The target was tyrosine phosphatase-like protein N2 from Microplitis demolitor bracovirus.

Target sequence: MQGPMKNTVADFWKVVWQQHSHVIVMLTKIKEGGNEKCHQYWCPYEDNLLVTEEYTIKTLRVTVRPNYIRTFLEITDKTTQRSRKITHFQCLHWPEHSMPSDLAWFIDFIKMTNRVRKAVHEDILGRFQRVF

Starting antibody Fv, with its heavy chain (HC) and light chain (LC) each numbered sequentially: VH: QITLKESGPTLVKPTQTLTLTCTFSGFSLSEFNVSISWIRQPPGKALEWLALIWANDSKANNPSLKSRLTVTKDTSKNQVVLTMTNMDPVDTATYYCARDRWLRGMDYWGQGTLVTVSS VL: DIQMTQSPSSLSTSVGDRVTITCRASQGIYYVVAWYQQKPGKAPKLLIYEASKLQSGVASRFSGSGSGTDFTFTISSLQPEDVATYFCQQGLRLPLTFGQGTKLEIK

Predicted starting complex, target first:
Amino acid sequence: MQGPMKNTVADFWKVVWQQHSHVIVMLTKIKEGGNEKCHQYWCPYEDNLLVTEEYTIKTLRVTVRPNYIRTFLEITDKTTQRSRKITHFQCLHWPEHSMPSDLAWFIDFIKMTNRVRKAVHEDILGRFQRVF
Amino acid sequence: QITLKESGPTLVKPTQTLTLTCTFSGFSLSEFNVSISWIRQPPGKALEWLALIWANDSKANNPSLKSRLTVTKDTSKNQVVLTMTNMDPVDTATYYCARDRWLRGMDYWGQGTLVTVSS
Amino acid sequence: DIQMTQSPSSLSTSVGDRVTITCRASQGIYYVVAWYQQKPGKAPKLLIYEASKLQSGVASRFSGSGSGTDFTFTISSLQPEDVATYFCQQGLRLPLTFGQGTKLEIK
């Protein structure tokens, strides 16, 4: 699994738009000195925009939890001015320790993301997973 | 070994434009969760965040200064440039660039450059 | 803008003492607080991020706690090399903002 390269961030959002995705789940471990080829494909700060050739991606609201970050994004097609809301989940905790509590919270996290996906009647587009 | 270094003029006259360059090594701006922030500190005073820029060209300026600030990058040279117009003696400060890791804070800073604004 | 208010503004204490510095945010910022040490003529050094996580290479006598609006930075046993000014910083919302600093001295 690899995330979008710098030159593929625009292609990533084109796929998200074409697939009518409403939920993105990013599985990654946060650590210094990343060795992945994933580029930053959204802006973490509220009210800021990422602009690609065909779309703008606005960060609406960021909710920070101990084990994950939920970000509401708005993607707008520049040509038609149509917009969609996207819920982005960044997993901060990967169950690598084989502790029951680690696995339990991860299962609860996955259940939560599935509830959000079902509520908007869209598939979860697990576009990229990072090495943990 | 991650390093950042600020370069540019140390003396500027009022009304002139300041241009500072941050040159960094040991990391790439294209890495995930990496941006460059500019921060200043007047002598004996608190730190003030000025601006940031990401590889994906998301950028932001402090609203109190936004019409005066421009931040740009040259990823191939590992450089970020801050431009600040209409300098005034109150802008006398040490200017830093720092690697900004969002929730993980600003983990590496340049040594800073003192910029004095006087006639 | 989110204001970060530190207390006290200065502190003089003895080697071996426990040092406590507080920081209050004007709005809820979850745990998105960093603490920095700055010695005269030097750039700030990151000590604590996400309120309580110790930066790599930082001595274990430094710690942090808190969430929401109230945060605490602690040196469990003050050492002579800890003489510096300490700043908190919120990283949740732009503009990023710093506390005014706490100058720590040995007496």
């Amino acid at each position: 699994m690899q995330g979008p390269m710098k030159n593929t961030v625009a292609d990533f959002w084109k796929v998200v738009w074409q697939q009518h995705s409403h939920v993105i789940v990013m599985l990654t471990k946060i650590k210094e000195g990343g060795n992945e080829k994933c580029h930053q494909y959204w802006c973490p700060y509220e009210d800021n925009l990422l602009v690609t050739e065909e779309y703008t991606i606005k960060t609406l609201r960021v909710t920070v939890r101990p084990n994950y970050i939920r970000t509401f994004l708005e993607i707008t097609d520049k040509t038609t001015q149509r917009s969609r809301k996207i819920t982005h989940f960044q997993c901060l905790h990967w169950p690598e320790h084989s502790m029951p509590s680690d696995l339990a919270w991860f299962i609860d996290f996955i259940k939560m993301t599935n509830r959000v996906r079902k509520a908007v009647h869209e598939d979860i587009l697990g576009r990229f997973q990072r090495v943990f | 070994q991650i390093t950042l270094k600020e370069s540019g003029p140390t003396l500027v006259k009022p009304t002139q434009t300041l241009t500072l360059t941050c040159t960094f090594s040991g990391f790439s701006l294209s890495e995930f969760n990496v941006s460059i922030s500019w921060i200043r500190q007047p002598p004996g005073k608190a730190l003030e965040w000025l601006a940031l820029i990401w590889a994906n060209d998301s950028k932001a300026n402090n609203p109190s200064l936004k019409s005066r600030l421009t931040v740009t990058k040259d990823t191939s040279k590992n450089q970020v440039v801050l431009t600040m117009t209409n300098m005034d003696p109150v802008d006398t400060a040490t200017y830093y660039c720092a690697r900004d890791r969002w929730l993980r804070g600003m983990d590496y800073w340049g040594q800073g450059t003192l910029v004095t604004v006087s006639s | 803008d989110i204001q970060m208010t530190q207390s006290p503004s200065s502190l003089s204490t003895s080697v071996g003492d426990r040092v406590t510095i507080t920081c209050r945010a004007s709005q809820g910022i979850y745990y998105v607080v960093a603490w920095y040490q700055q010695k005269p003529g030097k750039a700030p050094k990151l000590l604590i991020y996400e309120a309580s996580k110790l930066q790599s290479g930082v001595a274990s006598r430094f710690s942090g706690s808190g969430s929401g609006t109230d945060f605490t930075f602690t040196i469990s046993s003050l050492q002579p090399e800890d003489v510096a000014t300490y700043f908190c910083q919120q990283g949740l919302r732009l503009p990023l903002t710093f506390g005014q600093g706490t100058k720590l001295e040995i007496k």

The structures here were computed rather than measured, so read every effect on binding as a prediction.

## Mutant 1: HC R99Y

HC R99Y replaced a CDR-H3 arginine that had no consistent contact with the target. Introduced into the binder, it left predicted affinity about the same. The tyrosine found no partner either, which probably explains the indifference, although contacts shifted elsewhere. The starting design remained the current lead.

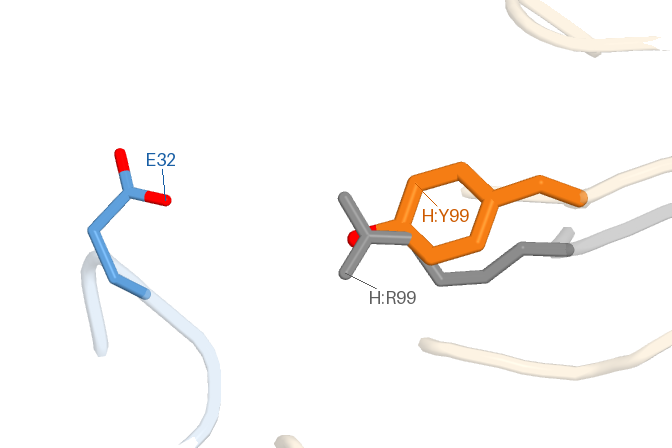
HC R99Y with target Glu32, showing the old side chain in gray, the new one in orange and the target in blue. Each close-up shows one of several predicted models, with close polar atoms joined by dashes; a bond that most other predictions lack is treated as absent in the text.

## Mutant 2: HC W54M/W102F

HC W54M/W102F shrank two tryptophans that both rested on target Pro44 and Tyr45. HC Trp54, in CDR-H2, also touched target Gln40, and HC Trp102, in CDR-H3, reached target Ile69. Following these edits, predicted binding was enhanced, and this became the current lead.

HC Met54 kept target Gln40 and Pro44, HC Phe102 kept Pro44 and Tyr45, and HC Arg104 gained a salt bridge to target Glu32. Two bulky indoles may have crowded this loop, though the mutant could not separate their effects.

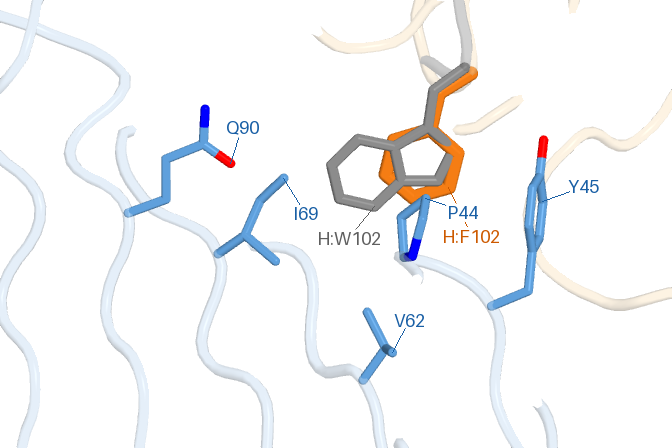
HC W102F with target Pro44, Tyr45 and Ile69.

## Mutant 3: HC N33H/R99V/R101H, LC Y30N

HC N33H/R99V/R101H came with LC Y30N. The backbone of HC Asn33 had hydrogen-bonded to target Gln40, HC Arg99 was unengaged, HC Arg101 paired with target Glu32, and LC Tyr30 lay against target Thr63 and Val64. The model said the combination weakened the interface.

The binder shifted. HC His33 bonded to target Glu36 and His39, but the HC 101 salt bridge vanished and HC Phe32 left target Met26, Cys38 and Gln40. The new polar contacts probably could not repay those losses.

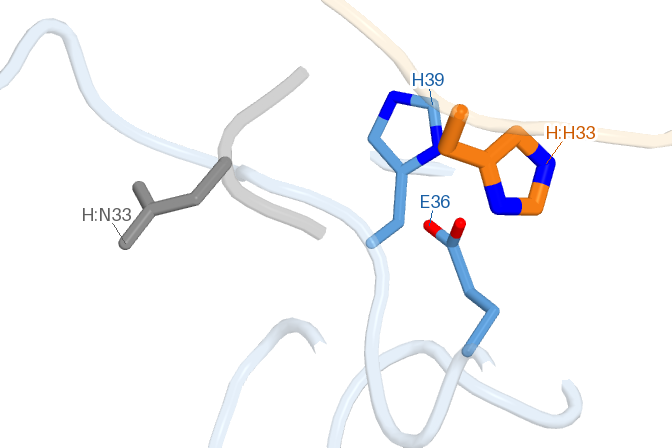
HC N33H with target Glu36 and His39, the old binder overlaid on the new pose.

## Mutant 4: HC S30D

HC S30D changed a CDR-H1 serine that only grazed target His39. With it in the binder, computed affinity was conserved, and the edit was not kept. The aspartate formed a salt bridge to target Lys6 and a backbone hydrogen bond to His39. Pairing charges means stripping water from them, which may have cancelled the gain.

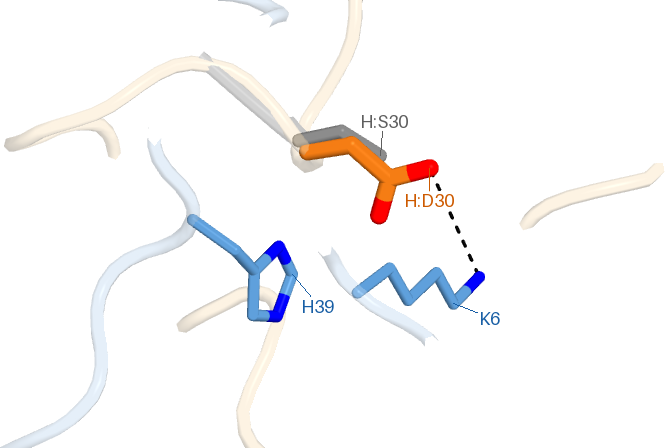
HC S30D with target Lys6 and His39.

## Mutant 5: HC S30D, LC L92I

HC S30D, at the serine beside target His39, was joined by LC L92I, at a CDR-L3 leucine that skimmed target Tyr45 and Val64. After both edits, predicted binding was essentially unaltered, and the current lead stood. The salt bridge to target Lys6 reappeared, while the isoleucine seemed as peripheral as the leucine had been.

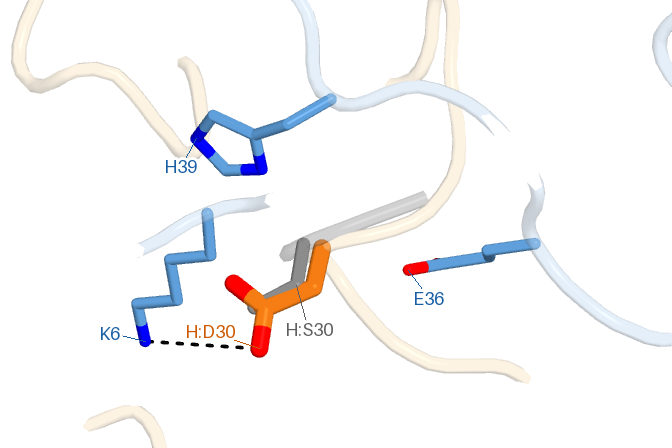
HC S30D with target Lys6, Glu36 and His39.

## Mutant 6: LC L94S

LC L94S removed a leucine that leaned on target Tyr45. The model left the interface about as strong as before, so the current lead stayed. The serine hydrogen-bonded to target Asn48 instead, plausibly a fair trade for the lost packing.

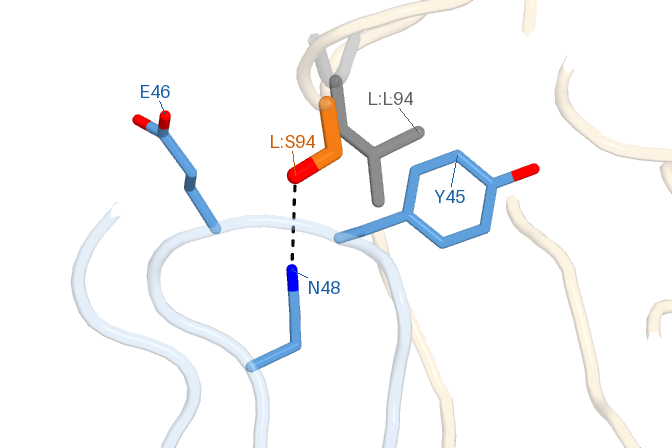
LC L94S with target Tyr45, Glu46 and Asn48.

## Mutant 7: HC N56G/F102W

HC N56G/F102W replaced an asparagine that touched target Leu50 and bonded to the backbone of Gln40 and Trp42, along with the phenylalanine on target Pro44 and Tyr45. Together they gave about the same predicted affinity and were not carried forward.

The glycine lost those bonds, while the tryptophan reached target Ile69 and HC Phe32 gained a backbone bond to target Cys38. Gains and losses may have balanced.

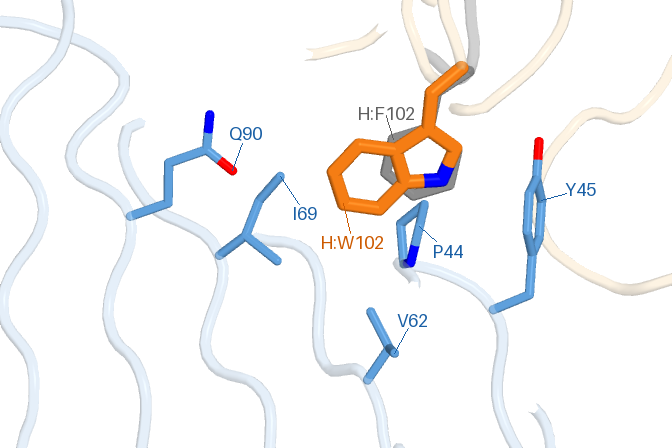
HC F102W with target Pro44, Tyr45 and Ile69.

## Mutant 8: HC R101H, LC Y30M/Y31I/G91R

HC R101H was combined with LC Y30M/Y31I/G91R. The arginine had paired with target Glu32, the two CDR-L1 tyrosines covered target Thr63 through Pro66, and the glycine brushed target Tyr45. Following these edits, modeled binding was reduced.

LC Arg91 hydrogen-bonded to target Tyr45, but LC Met30 held only target Thr63 and LC Ile31 only Val64, without the tyrosine's bond to the backbone of target Arg65. The salt bridges to target Glu32 also disappeared. Either the thinner packing or the lost charge pairing could have been responsible.

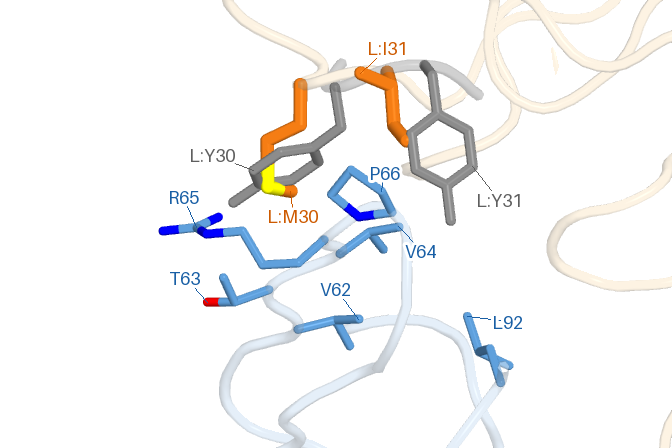
LC Y30M/Y31I with target Thr63, Val64, Arg65 and Pro66.

## Mutant 9: HC S30D/N56A, LC R93H/L96F

HC S30D/N56A accompanied LC R93H/L96F. HC Ser30 and LC Leu96 had only grazed target His39 and Tyr45, respectively. HC Asn56 bonded to the target backbone at Gln40 and Trp42, and LC Arg93 formed a salt bridge with target Glu46. The model said the set slightly strengthened the interface, making it the current lead.

LC Phe96 now pressed against target Tyr45, and HC Asp30 paired with target Lys6. HC Ala56 and LC His93 lost their polar bonds but still touched target Leu50 and Glu46, respectively. The added aromatic packing is a plausible cause, since HC S30D alone had been neutral, but LC L96F was never tested by itself.

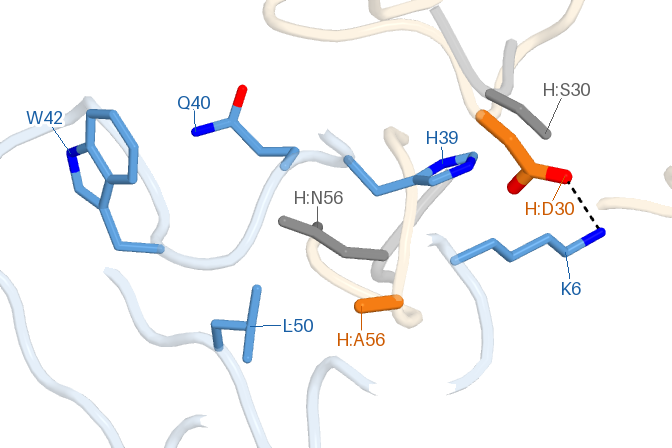
HC S30D/N56A with target Lys6, His39, Gln40, Trp42 and Leu50.

## Mutant 10: HC I36V/R101K

HC I36V/R101K changed two residues that had no steady hold on the target in the current lead. Introduced together, they conserved the expected affinity and were not kept. The valine made no contact and the lysine only skimmed target Gly33 and Gly34, so these conservative swaps probably had little to disturb.

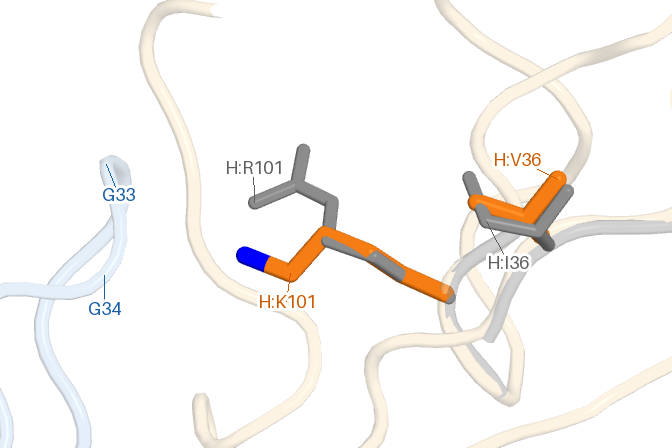
HC I36V/R101K with target Gly33 and Gly34.

## Mutant 11: HC D100N

HC D100N neutralized a CDR-H3 aspartate that hydrogen-bonded to target Tyr45. Following the edit, predicted binding was slightly enhanced, and this became the current lead. The asparagine kept the bond, so no new contact explained the gain. A neutral amide may simply cost less than a charge to tuck beside an aromatic patch.

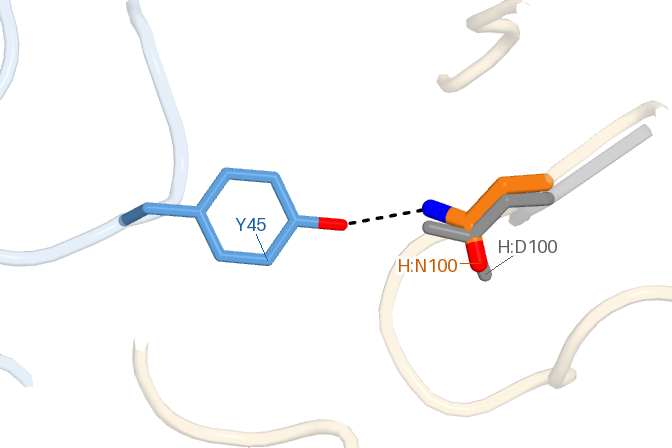
HC D100N with target Tyr45.

## Mutant 12: HC F102M, LC Y30E

HC F102M and LC Y30E each removed a ring, the first from target Pro44, Tyr45 and Ile69, the second from target Thr63 and Val64. According to the model, this weakened the interface.

The methionine no longer reached target Ile69. The glutamate lost target Thr63 but gained a salt bridge to Arg65 and a bond to the Val64 backbone. Aromatic packing was apparently worth more, though the cost could lie at either site.

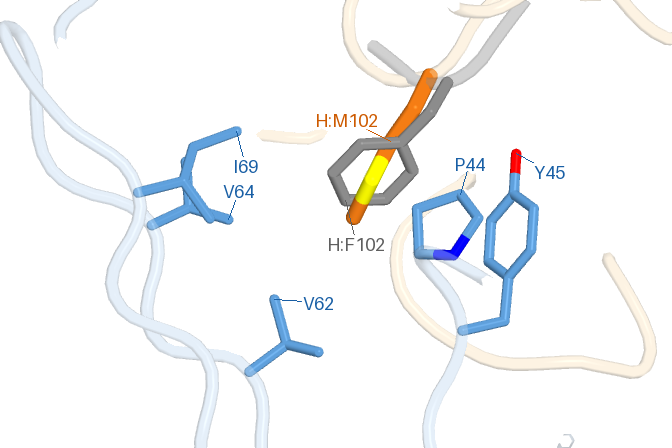
HC F102M with target Pro44, Tyr45 and Ile69.

## Mutant 13: HC N33D

HC N33D put a charge on the residue whose backbone bonded to target Gln40. The resulting binder had about the same predicted affinity, and the current lead stayed. The bond survived, presumably because a main-chain contact depends little on the side chain as long as the loop holds its shape.

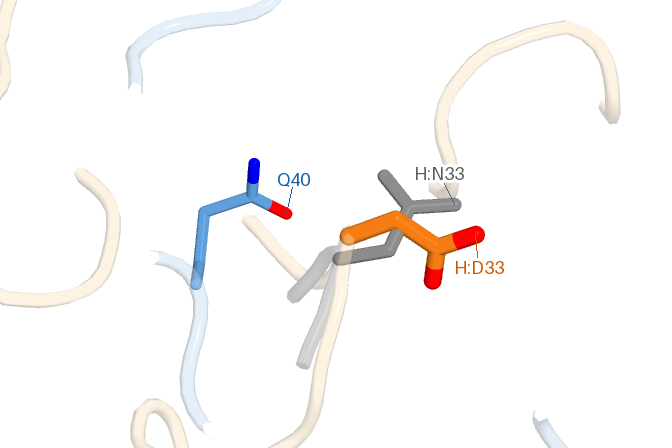
HC N33D with target Gln40.

## Mutant 14: HC S58A

HC S58A trimmed a CDR-H2 serine that hydrogen-bonded to the backbone of target Leu49. Afterward, computed binding was essentially unaltered, and the edit was not kept. The alanine only brushed target Leu49 and Leu50, suggesting that the bond had offered little over bonding to water.

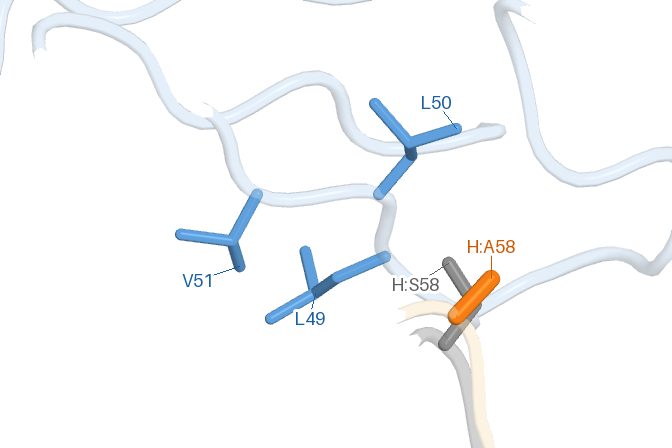
HC S58A with target Leu49, Leu50 and Val51.

## Mutant 15: HC F102W

HC F102W, this time alone, enlarged the ring lying on target Pro44, Tyr45 and Ile69. The model said it weakened the interface.

The tryptophan kept those partners and added target Val62, so the contacts did not explain the loss. The larger ring may have fit with some strain, a cost that could have been offset in mutant 7, where the binder differed elsewhere.

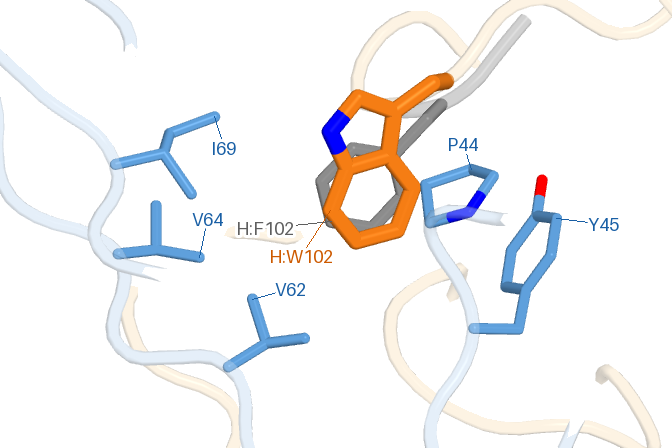
HC F102W with target Pro44, Tyr45, Val62 and Ile69.

## Mutant 16: HC N33G/S58A/R101K/F102Y

HC N33G/S58A/R101K/F102Y changed the residues that, in the current lead, engaged target Gln40, Leu49, Glu32 and the patch of Pro44, Tyr45 and Ile69, respectively. Introduced together, the edits conserved predicted affinity and were not carried forward.

The glycine kept the backbone bond, the lysine kept the salt bridge, and the alanine settled on target Cys43. The tyrosine stayed on target Pro44 and Tyr45, adding a bond to the Pro44 backbone. Most replacements seemed able to do the old job.

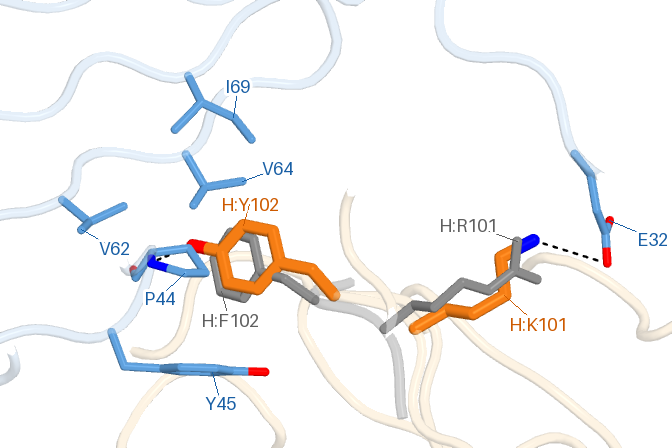
HC R101K/F102Y with target Glu32, Pro44 and Tyr45.

## Mutant 17: HC L52D

HC L52D swapped a CDR-H2 leucine resting on target Tyr45 for an aspartate. Following the edit, predicted binding was slightly reduced. The aspartate made no lasting contact, likely because a short, charged side chain is a poor substitute for a hydrophobic one against that ring.

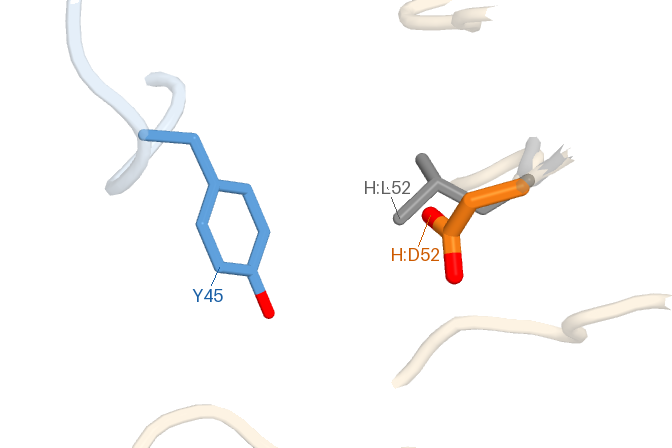
HC L52D with target Tyr45.

## Mutant 18: HC M54W/S58A/F102Y, LC H93P

HC M54W/S58A/F102Y came with LC H93P. On the target, the methionine had touched Gln40 and Pro44, the serine Leu49, the phenylalanine Pro44, Tyr45 and Ile69, and the histidine Glu46. The model predicted a far weaker interface.

The binder moved. HC Tyr102 left target Tyr45 for a site around Ile30, Trp42 and Gln90, while HC Phe32 lost target Met26 and Ile30. HC Trp54 sat on target Cys43 and Pro44, and LC Pro93 found no partner. Since HC S58A/F102Y had been tolerated in mutant 16, the bulky tryptophan and rigid proline were the likelier causes, though neither was isolated.

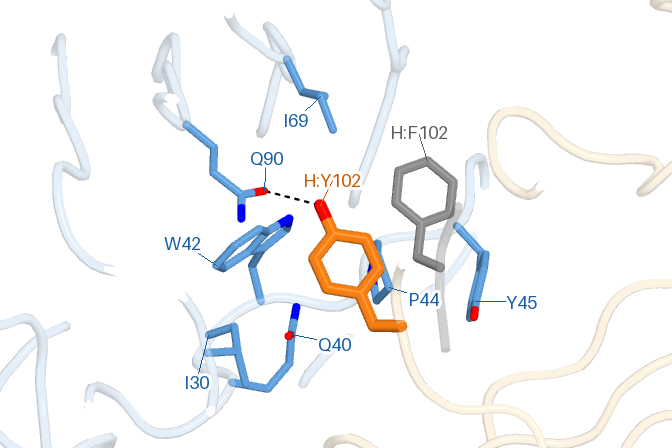
HC F102Y with target Ile30, Gln40, Trp42, Pro44, Tyr45 and Gln90.

## Mutant 19: HC A60Q, LC Y30A/L92R/H93Y

HC A60Q joined LC Y30A/L92R/H93Y. HC Ala60 had grazed target Asn48, and LC Leu92 target Tyr45 and Val64. LC Tyr30 lay on target Thr63 and Val64, and LC His93 on target Glu46. With these edits in the binder, predicted affinity was compromised.

HC Gln60 bonded to target Asn48 and LC Arg92 paired with target Glu46, which LC Tyr93 hardly reached. Meanwhile, LC Ala30 lost target Thr63, and HC Leu103 and LC Val32 came off target Val64. Again, polar gains seemed not to cover lost packing.

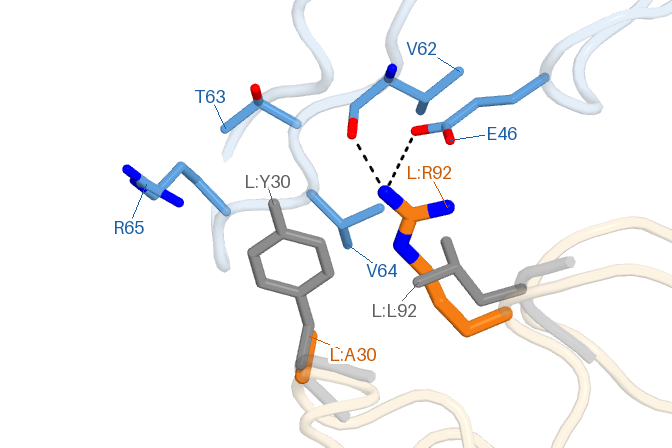
LC Y30A/L92R with target Glu46, Val62, Thr63 and Val64.

## The best design

Mutant 11 was the best overall, with far better predicted binding than the start. It carried HC S30D/W54M/N56A/D100N/W102F and LC R93H/L96F, and its interface was modeled with confidence.

Final sequence: VH: QITLKESGPTLVKPTQTLTLTCTFSGFSLDEFNVSISWIRQPPGKALEWLALIMAADSKANNPSLKSRLTVTKDTSKNQVVLTMTNMDPVDTATYYCARNRFLRGMDYWGQGTLVTVSS VL: DIQMTQSPSSLSTSVGDRVTITCRASQGIYYVVAWYQQKPGKAPKLLIYEASKLQSGVASRFSGSGSGTDFTFTISSLQPEDVATYFCQQGLHLPFTFGQGTKLEIK

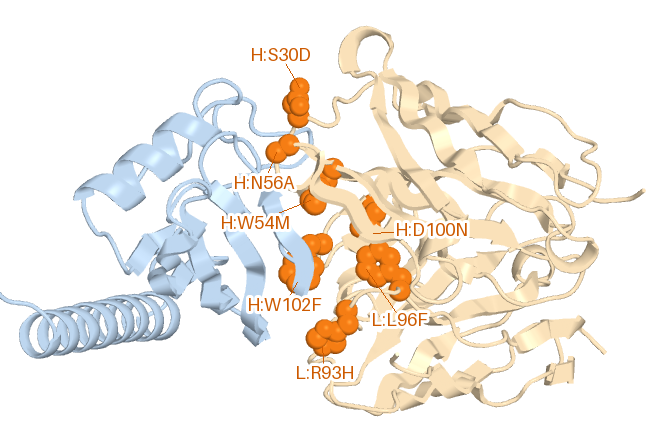
The whole final complex, with the target in pale blue, the binder in pale orange and side chains that differ from the start as orange spheres.

## What this target wants

The predictions favor uncharged, moderately sized side chains around target Pro44 and Tyr45. HC Leu52, Met54 and Phe102 and LC Leu94 and Phe96 supplied the packing, and HC Asn100 a hydrogen bond. At HC 102, phenylalanine beat tryptophan in a direct comparison, and tyrosine was tolerated in one combination.

They also favor keeping the packing on either side: HC Phe32 among target Met26, Ile30, Cys38 and Trp42, and LC Tyr30 and Tyr31 along target Thr63 to Pro66, with HC Leu103 and LC Val32 on target Val64. Every mutant that replaced LC Tyr30 fared worse, though all carried other edits. Positive side chains at HC 101 and 104 suited target Glu32, while HC 33, HC 58 and LC 94 accepted small replacements.

The modeled results argue against tryptophans crowding target Pro44, aspartates beside target Tyr45, and giving up aromatic packing in exchange for extra salt bridges or hydrogen bonds.